Scientist: How does a binder hold a helical surface where greasy side chains sit among acidic ones? Covering the grease is favorable, but stripping water from a carboxylate is costly. Our target is a carrier domain-containing protein from Flavobacteriaceae, and the binder is a nanobody, numbered sequentially along its chain.

Target: MEITEKNLKEILKKSYHGDLDEIEMTSELSQIVDSLDMLDFYMHLEETYEIQIPDEDVDKLKTFQDVKQYIEEKLN

Starting nanobody: QVQLQESGGGLVQAGGSLRLSCAASGRTDSIKVMGWFRQAPGKEREFVAAVALYWGFSYNADSVKGRFTISRDNAKNTVSLQMNSLKPEDTAVYYCAADDSLRRLKEDAEYWGQGTQVTVSS

Backbone model:
């Protein structure tokens, strides 16, 4: 299974209502999405992929690329 | 509609522990997060802790980090707040709250319980 920019944007828009077109795979999400929407995004990732993201791992997830790599590691 | 019922409040000595519970009933499929707020006399209501109901995500306010632990029992639609190392400044009415996102919960939660008094004596 490949996790794509489109998939991640569909998940992010469940909590973030800003301009998704400004977000690329390497964009620093914390400079675009506020912290509450980011926490909701992490919750939606857990729900979508049926994984758990411990609080200590959230600092590792700064970009969509980080998120993709993290989830693929958890699923494999 | 969701109804929230708190229990477990009371009087406890400083340094002691207390466990609050909140049971959710009604249309509980519309909520994804639950949490606790508190309001001391003459102060604004403040966030204490929240947990995602179906996943492993939780977080606490800085003022209670390391002392309070929120947990969930999804089979019973119940969240609990374990409060350890209690201080007189933890004295407040504690409210259970619920919503479908962390942002809504912290900023403008839709569902609230009636509150339970916690009093910490020196």
């Amino acid at each position: 299974m490949e996790i794509t920019e489109k998939n991640l944007k569909e998940i992010l828009k469940k909590s973030y209502h800003g301009d998704l077109d400004e977000i690329e795979m390497t964009s620093e999400l914390s400079q675009i999405v506020d912290s509450l929407d980011m926490l909701d995004f992490y919750m939606h990732l857990e729900e979508t992929y049926e994984i758990q993201i411990p609080d200590e791992d959230v600092d590792k997830l700064k970009t969509f690329q980080d998120v993709k790599q993290y989830i693929e590691e958890k699923l494999n | 509609q969701v109804q929230l019922q708190e229990s477990g409040g009371g009087l406890v000595q400083a340094g002691g522990s207390l466990r609050l519970s909140c049971a959710a009933s009604g249309r509980t499929d519309s909520i994804k997060v639950m949490g606790w707020f508190r309001q001391a006399p003459g102060k604004e209501r403040e966030f204490v802790a929240a947990v995602a109901l179906y996943w492993g995500f939780s977080y606490n306010a800085d003022s209670v980090k390391g002392r309070f632990t929120i947990s969930r029992d999804n089979a019973k639609n119940t969240v609990s707040l374990q409060m350890n190392s209690l201080k007189p400044e933890d004295t407040a009415v504690y409210y259970c709250a619920a919503d479908d996102s962390l942002r809504r919960l912290k900023e403008d939660a839709e569902y609230w319980g009636q509150g339970t008094q916690v009093t910490v004596s020196s």

Colleague: Every structure and binding outcome here is computed, not measured. The starting nanobody, our first incumbent, has no reliable pose on the target.

Scientist: Is predicted binding preserved, improved or reduced following G56->R and F57->L in the binder's CDR2?

Colleague: Preserved. A positive charge might suit an acidic target, but neither version docks convincingly, so there are no contacts to interpret. The incumbent stays.

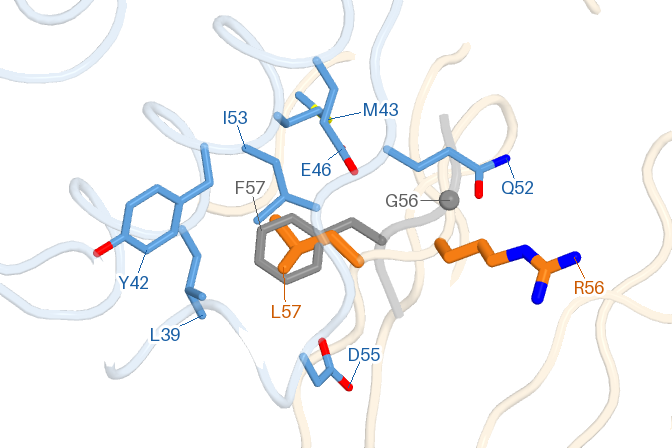
G56->R and F57->L near target Y42, M43 and E46, with old side chains gray, new ones orange and target residues blue. Only one of the repeated predictions is pictured each time, with dashes for its possible hydrogen bonds; the description keeps to bonds found in a majority of the models.

Scientist: Assess whether R103->M, in CDR3, damages binding.

Colleague: It does; predicted binding suffers, and the edit is dropped. Losing a positive charge could matter against so many carboxylates, but without a trustworthy pose that is a guess.

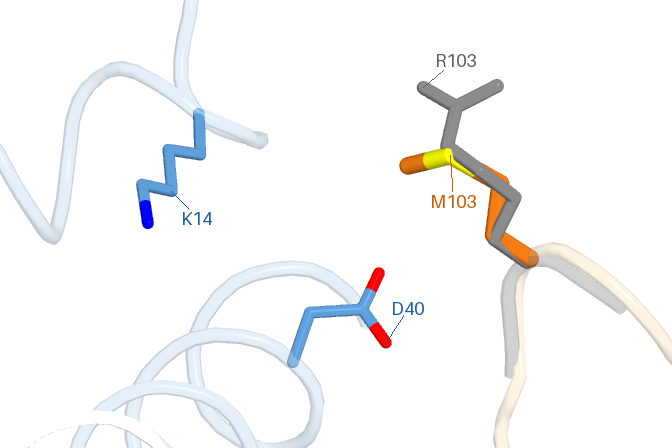
R103->M with target K14 and D40, the old binder laid onto the new pose.

Scientist: Is the variant with F57->L and CDR3's S101->P predicted to be the better binder?

Colleague: No, predicted worse, so neither is kept. Proline restricts the backbone and removes an amide hydrogen, but the placement remains too uncertain to explain the result.

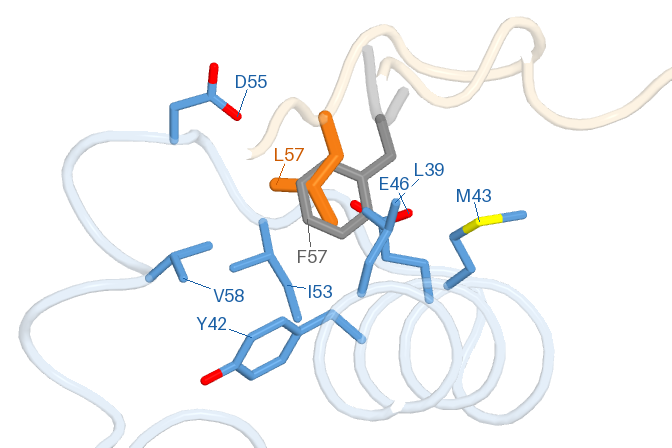
F57->L with target L39, Y42, M43 and E46.

Scientist: Do L102->F and K106->V, both in CDR3, weaken or strengthen the grip?

Colleague: They strengthen it greatly in the prediction, and a credible pose appears. Binder F102 lies against target L39, D40 and M43, with a backbone hydrogen bond to D40, while binder V106 rests on target L36. Both plausibly cover exposed grease on the helix, though this step cannot divide the credit. This is the new incumbent.

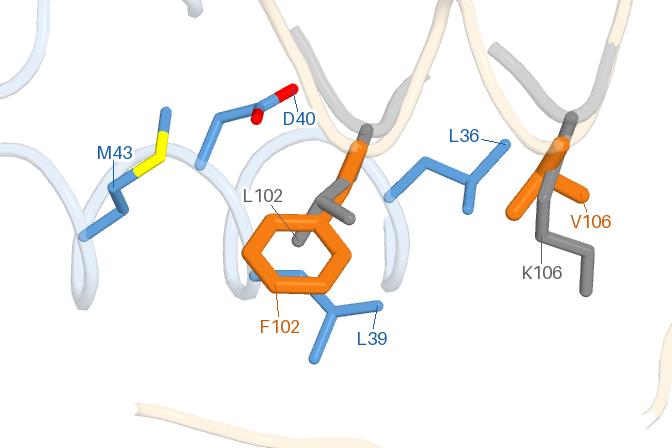
L102->F and K106->V with target L36, L39, D40 and M43.

Scientist: Is F102->E an upgrade or a downgrade?

Colleague: A large predicted downgrade, and it is discarded. The ring's contacts give way to no dependable pose at all. A carboxylate is probably unwelcome between the target's nonpolar L39 and M43 and beside its negative D40.

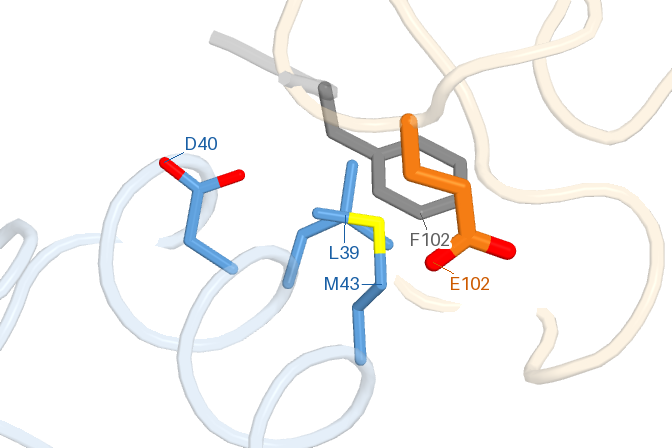
F102->E with target L39, D40 and M43.

Scientist: Would G56->T with S101->T strengthen the hold?

Colleague: No, predicted binding stays roughly where it was. Binder G56 only grazes target E46, whereas threonine hydrogen-bonds to E46 and Q52. Binder T101 settles against target D40, which serine only brushes, and binder W55 and F57 gain packing too. These added contacts bring no clear benefit, so the incumbent stands.

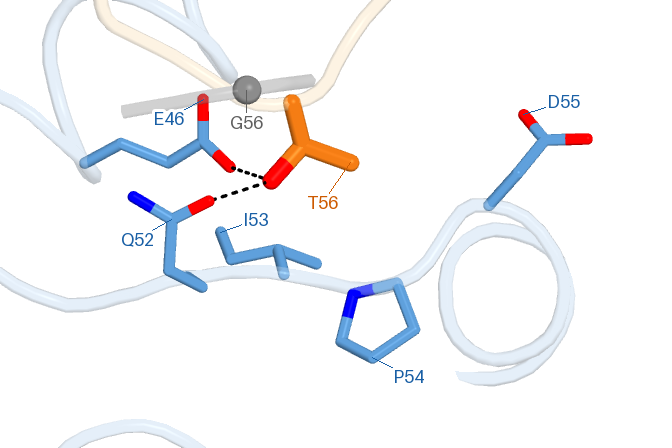
G56->T with target E46, Q52 and I53.

Scientist: Is binding preserved, improved or reduced following Y54->S and F57->I in CDR2?

Colleague: Improved, by prediction, and both carry forward. Binder Y54 has no steady partner, and serine just reaches target E47. Isoleucine keeps F57's contacts with target Y42 and E46, including the backbone hydrogen bond to E46, but trades L39 and V58 for M43 and I53. Smaller side chains may let the loop sit better, though either edit could be responsible.

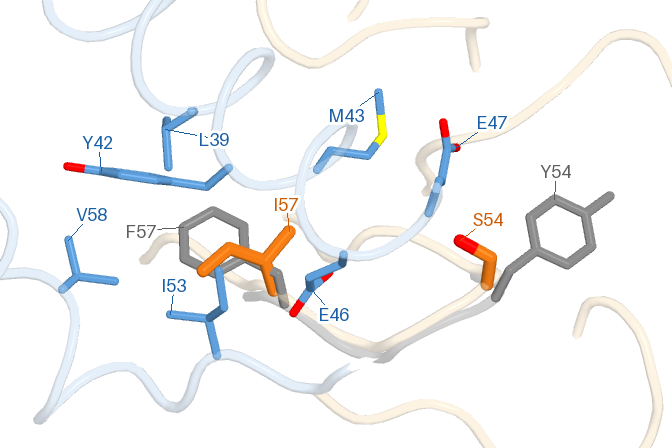
Y54->S and F57->I with target Y42, M43, E46, E47 and I53.

Scientist: Assess whether W55->G, in the same loop, damages binding.

Colleague: It doesn't; predicted binding improves, giving a new incumbent. The tryptophan leans on target E46, E47, E50 and I51, a mostly acidic patch. Glycine instead makes a backbone hydrogen bond to E46, binder S54 bonds to E46 too, and binder K32 meets target E47. Some packing on target M43 and L36 is lost. I infer that removing the ring lets the loop's polar groups reach the carboxylate.

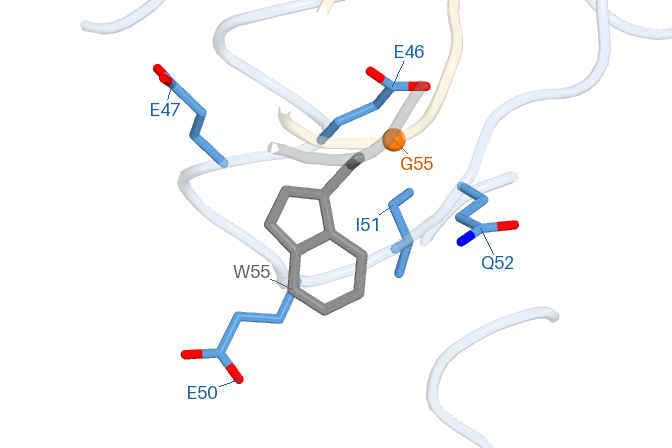
W55->G with target E46, E47, E50 and I51.

Scientist: Is the F102->N variant predicted to be the better binder?

Colleague: No, predicted worse, so phenylalanine stays. Asparagine still touches target L39 and D40, keeps the backbone hydrogen bond and even adds another bond to D40. The contacts alone don't explain the loss, but a small amide probably covers this greasy spot less well than a ring.

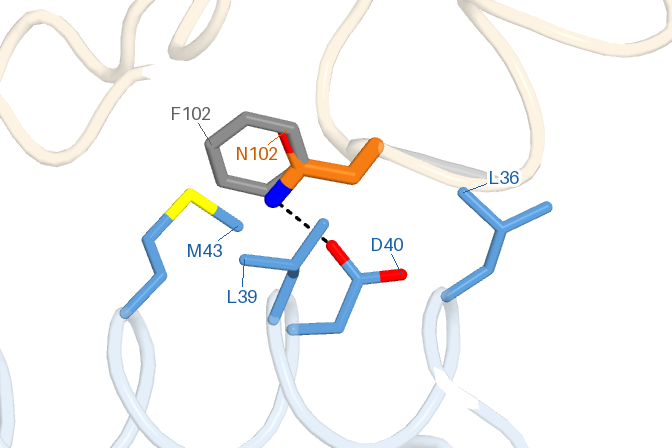
F102->N with target L36, L39, D40 and M43.

Scientist: Do S58->T in CDR2, plus D100->S and S101->M in CDR3, weaken or strengthen the grip?

Colleague: They strengthen the modelled grip, and all three join the incumbent. Threonine keeps serine's backbone and side-chain hydrogen bonds to target D55 and adds packing there. Binder position 100 only skims target M43 either way, but sheds a negative charge near an acidic surface. Methionine lies against target D40, which serine hardly reaches.

Elsewhere, binder S54 gains a backbone bond to target Q52, and binder I57 and F102 reach target V58 and M43 respectively, while binder K32 loses packing. No single edit can claim the gain.

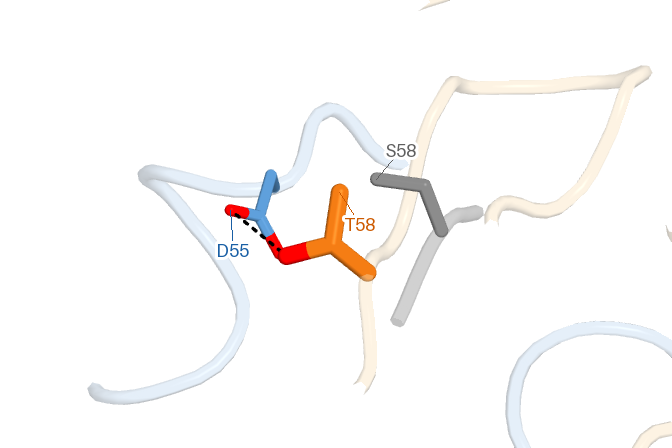
S58->T with target D55.

Scientist: Is S100->V with F102->L an upgrade or a downgrade?

Colleague: A steep predicted downgrade, and both are rejected. The pose shifts, and valine has no steady contact. Leucine touches target L36 and L39 but gives up the ring's hold on D40 and M43, backbone bond included. Binder I57 also leaves target V58. Greasiness alone may not suffice at 102, although the valine clouds that reading.

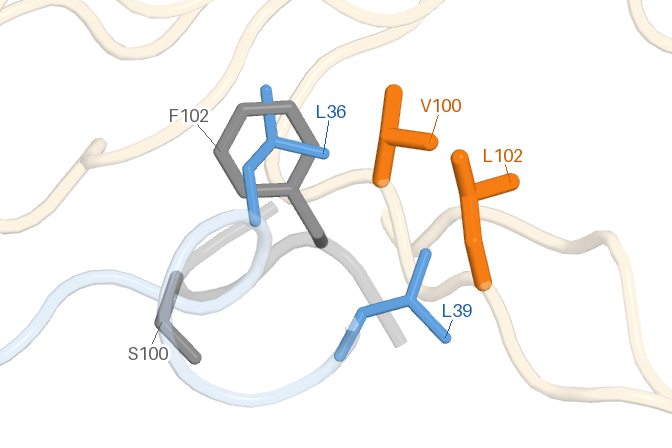
S100->V and F102->L with target L36 and L39, the old binder laid onto the new pose.

Scientist: Would K32->T in CDR1, with I57->L and F102->V, strengthen the hold?

Colleague: No, the predicted grip is much weaker, and the incumbent remains. Threonine forfeits lysine's salt bridge with target E47 and merely brushes M43. Leucine keeps target Y42 and I53 but misses V58, and valine keeps L39 and D40 but misses M43. Binder M101 picks up target S15, while binder G55 loses its bond to E46. Any of these losses could contribute.

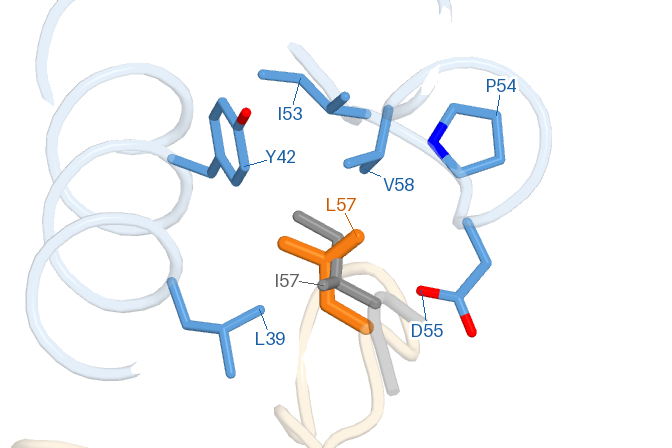
I57->L with target Y42, I53 and V58.

Scientist: Is binding preserved, improved or reduced following G56->F and R103->W?

Colleague: Sharply reduced in the prediction, so neither stays. Binder R103 forms salt bridges with target D34 and D37. Tryptophan retains its packing on L36 and backbone bond to D40, but cannot pair with those charges. Phenylalanine meets target Q52 where glycine lightly touches I53 and D55, while binder G55 loses its E46 bond and binder I57 leaves target I53 and V58. Lost charge pairing and a crowded CDR2 are both plausible causes.

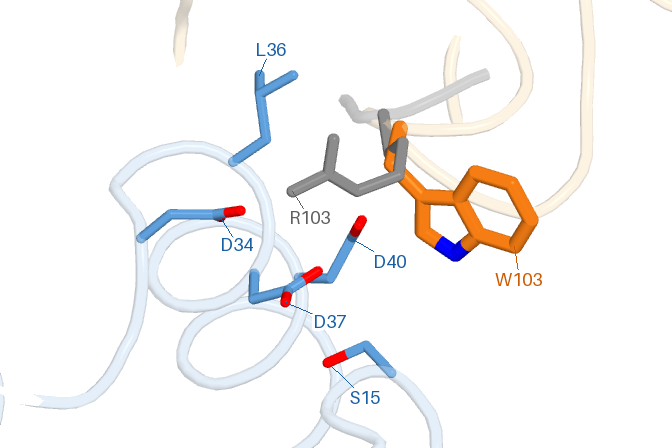
R103->W with target D34, L36, D37 and D40.

Scientist: Assess whether G55->W, I57->F and M101->S together damage binding.

Colleague: They do; predicted binding suffers badly, and these reversions are dropped. Tryptophan replaces glycine's backbone bond with packing on target E46 and Q52. Phenylalanine adds E46 to isoleucine's contacts, and serine loosens the contact with target D40. Binder S54 loses its bonds to E46 and Q52, and binder T58 its backbone bond to target D55. Bulk seems to disrupt CDR2's hydrogen bonding, consistent with the earlier step at 55 alone.

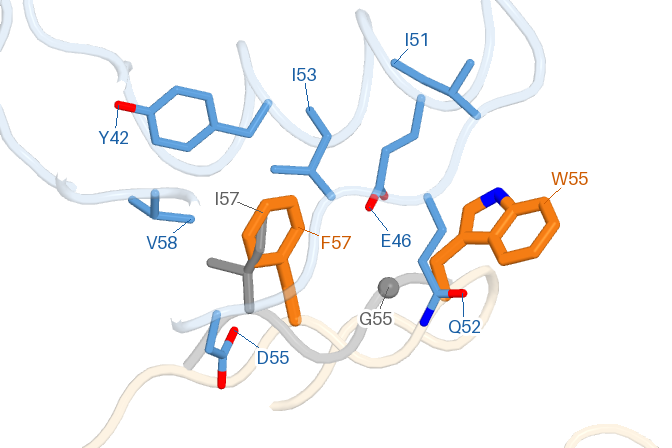
G55->W and I57->F with target Y42, E46, Q52 and I53.

Scientist: Is the A52->V variant, in CDR2, predicted to be the better binder?

Colleague: No, predicted worse, so alanine stays. Both side chains touch target M43, but with valine present, binder F102 loses M43 and binder K32 gains it. The branched side chain may disturb how its neighbors fit around that methionine.

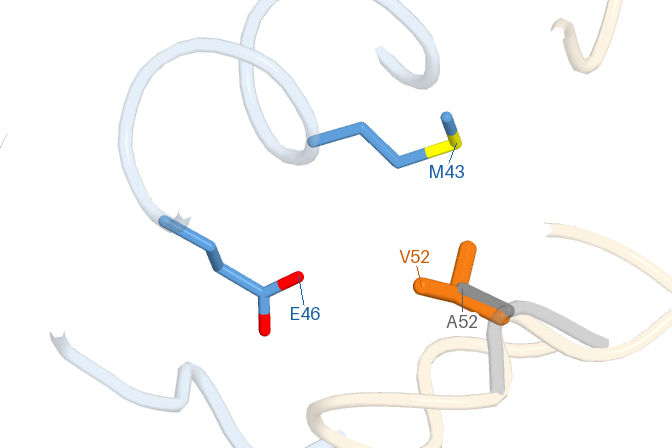
A52->V with target M43 and E46.

Scientist: Do G55->R and M101->H weaken or strengthen the grip?

Colleague: They weaken it greatly in the model, and neither is kept. Arginine lies against target E46 and Q52 without forming a salt bridge, and glycine's backbone bond disappears, as does binder S54's bond to Q52. Histidine keeps methionine's contact with target D40 and adds a hydrogen bond to H44. The edits aren't separated, but arginine resembles tryptophan here, suggesting that space matters more than charge at 55.

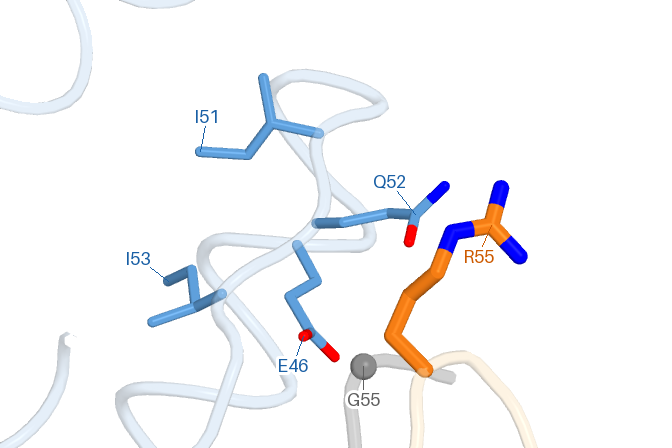
G55->R and M101->H with target E46, I51, Q52 and I53.

Scientist: Which design comes out best overall?

Colleague: The incumbent carrying Y54->S, W55->G, F57->I, S58->T, D100->S, S101->M, L102->F and K106->V. It has a confident modelled interface and is predicted to bind far better than the start.

Final nanobody: QVQLQESGGGLVQAGGSLRLSCAASGRTDSIKVMGWFRQAPGKEREFVAAVALSGGITYNADSVKGRFTISRDNAKNTVSLQMNSLKPEDTAVYYCAADSMFRRLVEDAEYWGQGTQVTVSS

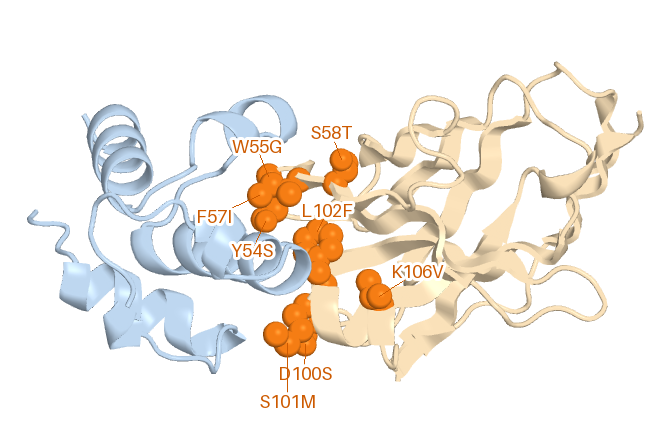
The final complex, with the target pale blue, the binder pale orange and side chains that differ from the start as orange spheres.

Scientist: What does this target want from a binder?

Colleague: The predictions favor nonpolar cover for the target's L36, L39 and M43, with polar partners for the surrounding acids. Phenylalanine at binder 102 is the best-supported choice, with V33, a small A52, Y59 and V106 completing the cover. Binder I57 fits against target Y42, I53 and V58, and M101 against D40, though neither edit is tested alone.

Around that core, the favored design has positive side chains at binder 103, for target D34 and D37, and at 32, for E47. Small hydroxyl residues at binder 54 and 58 bond to target E46 and D55, and glycine at 55 offers its backbone to E46.

The predictions argue against bulk at binder 52 or 55, acidic, polar or probably smaller aliphatic replacements for F102, and giving up those positive charges. They also caution against choosing an edit simply because it adds a hydrogen bond.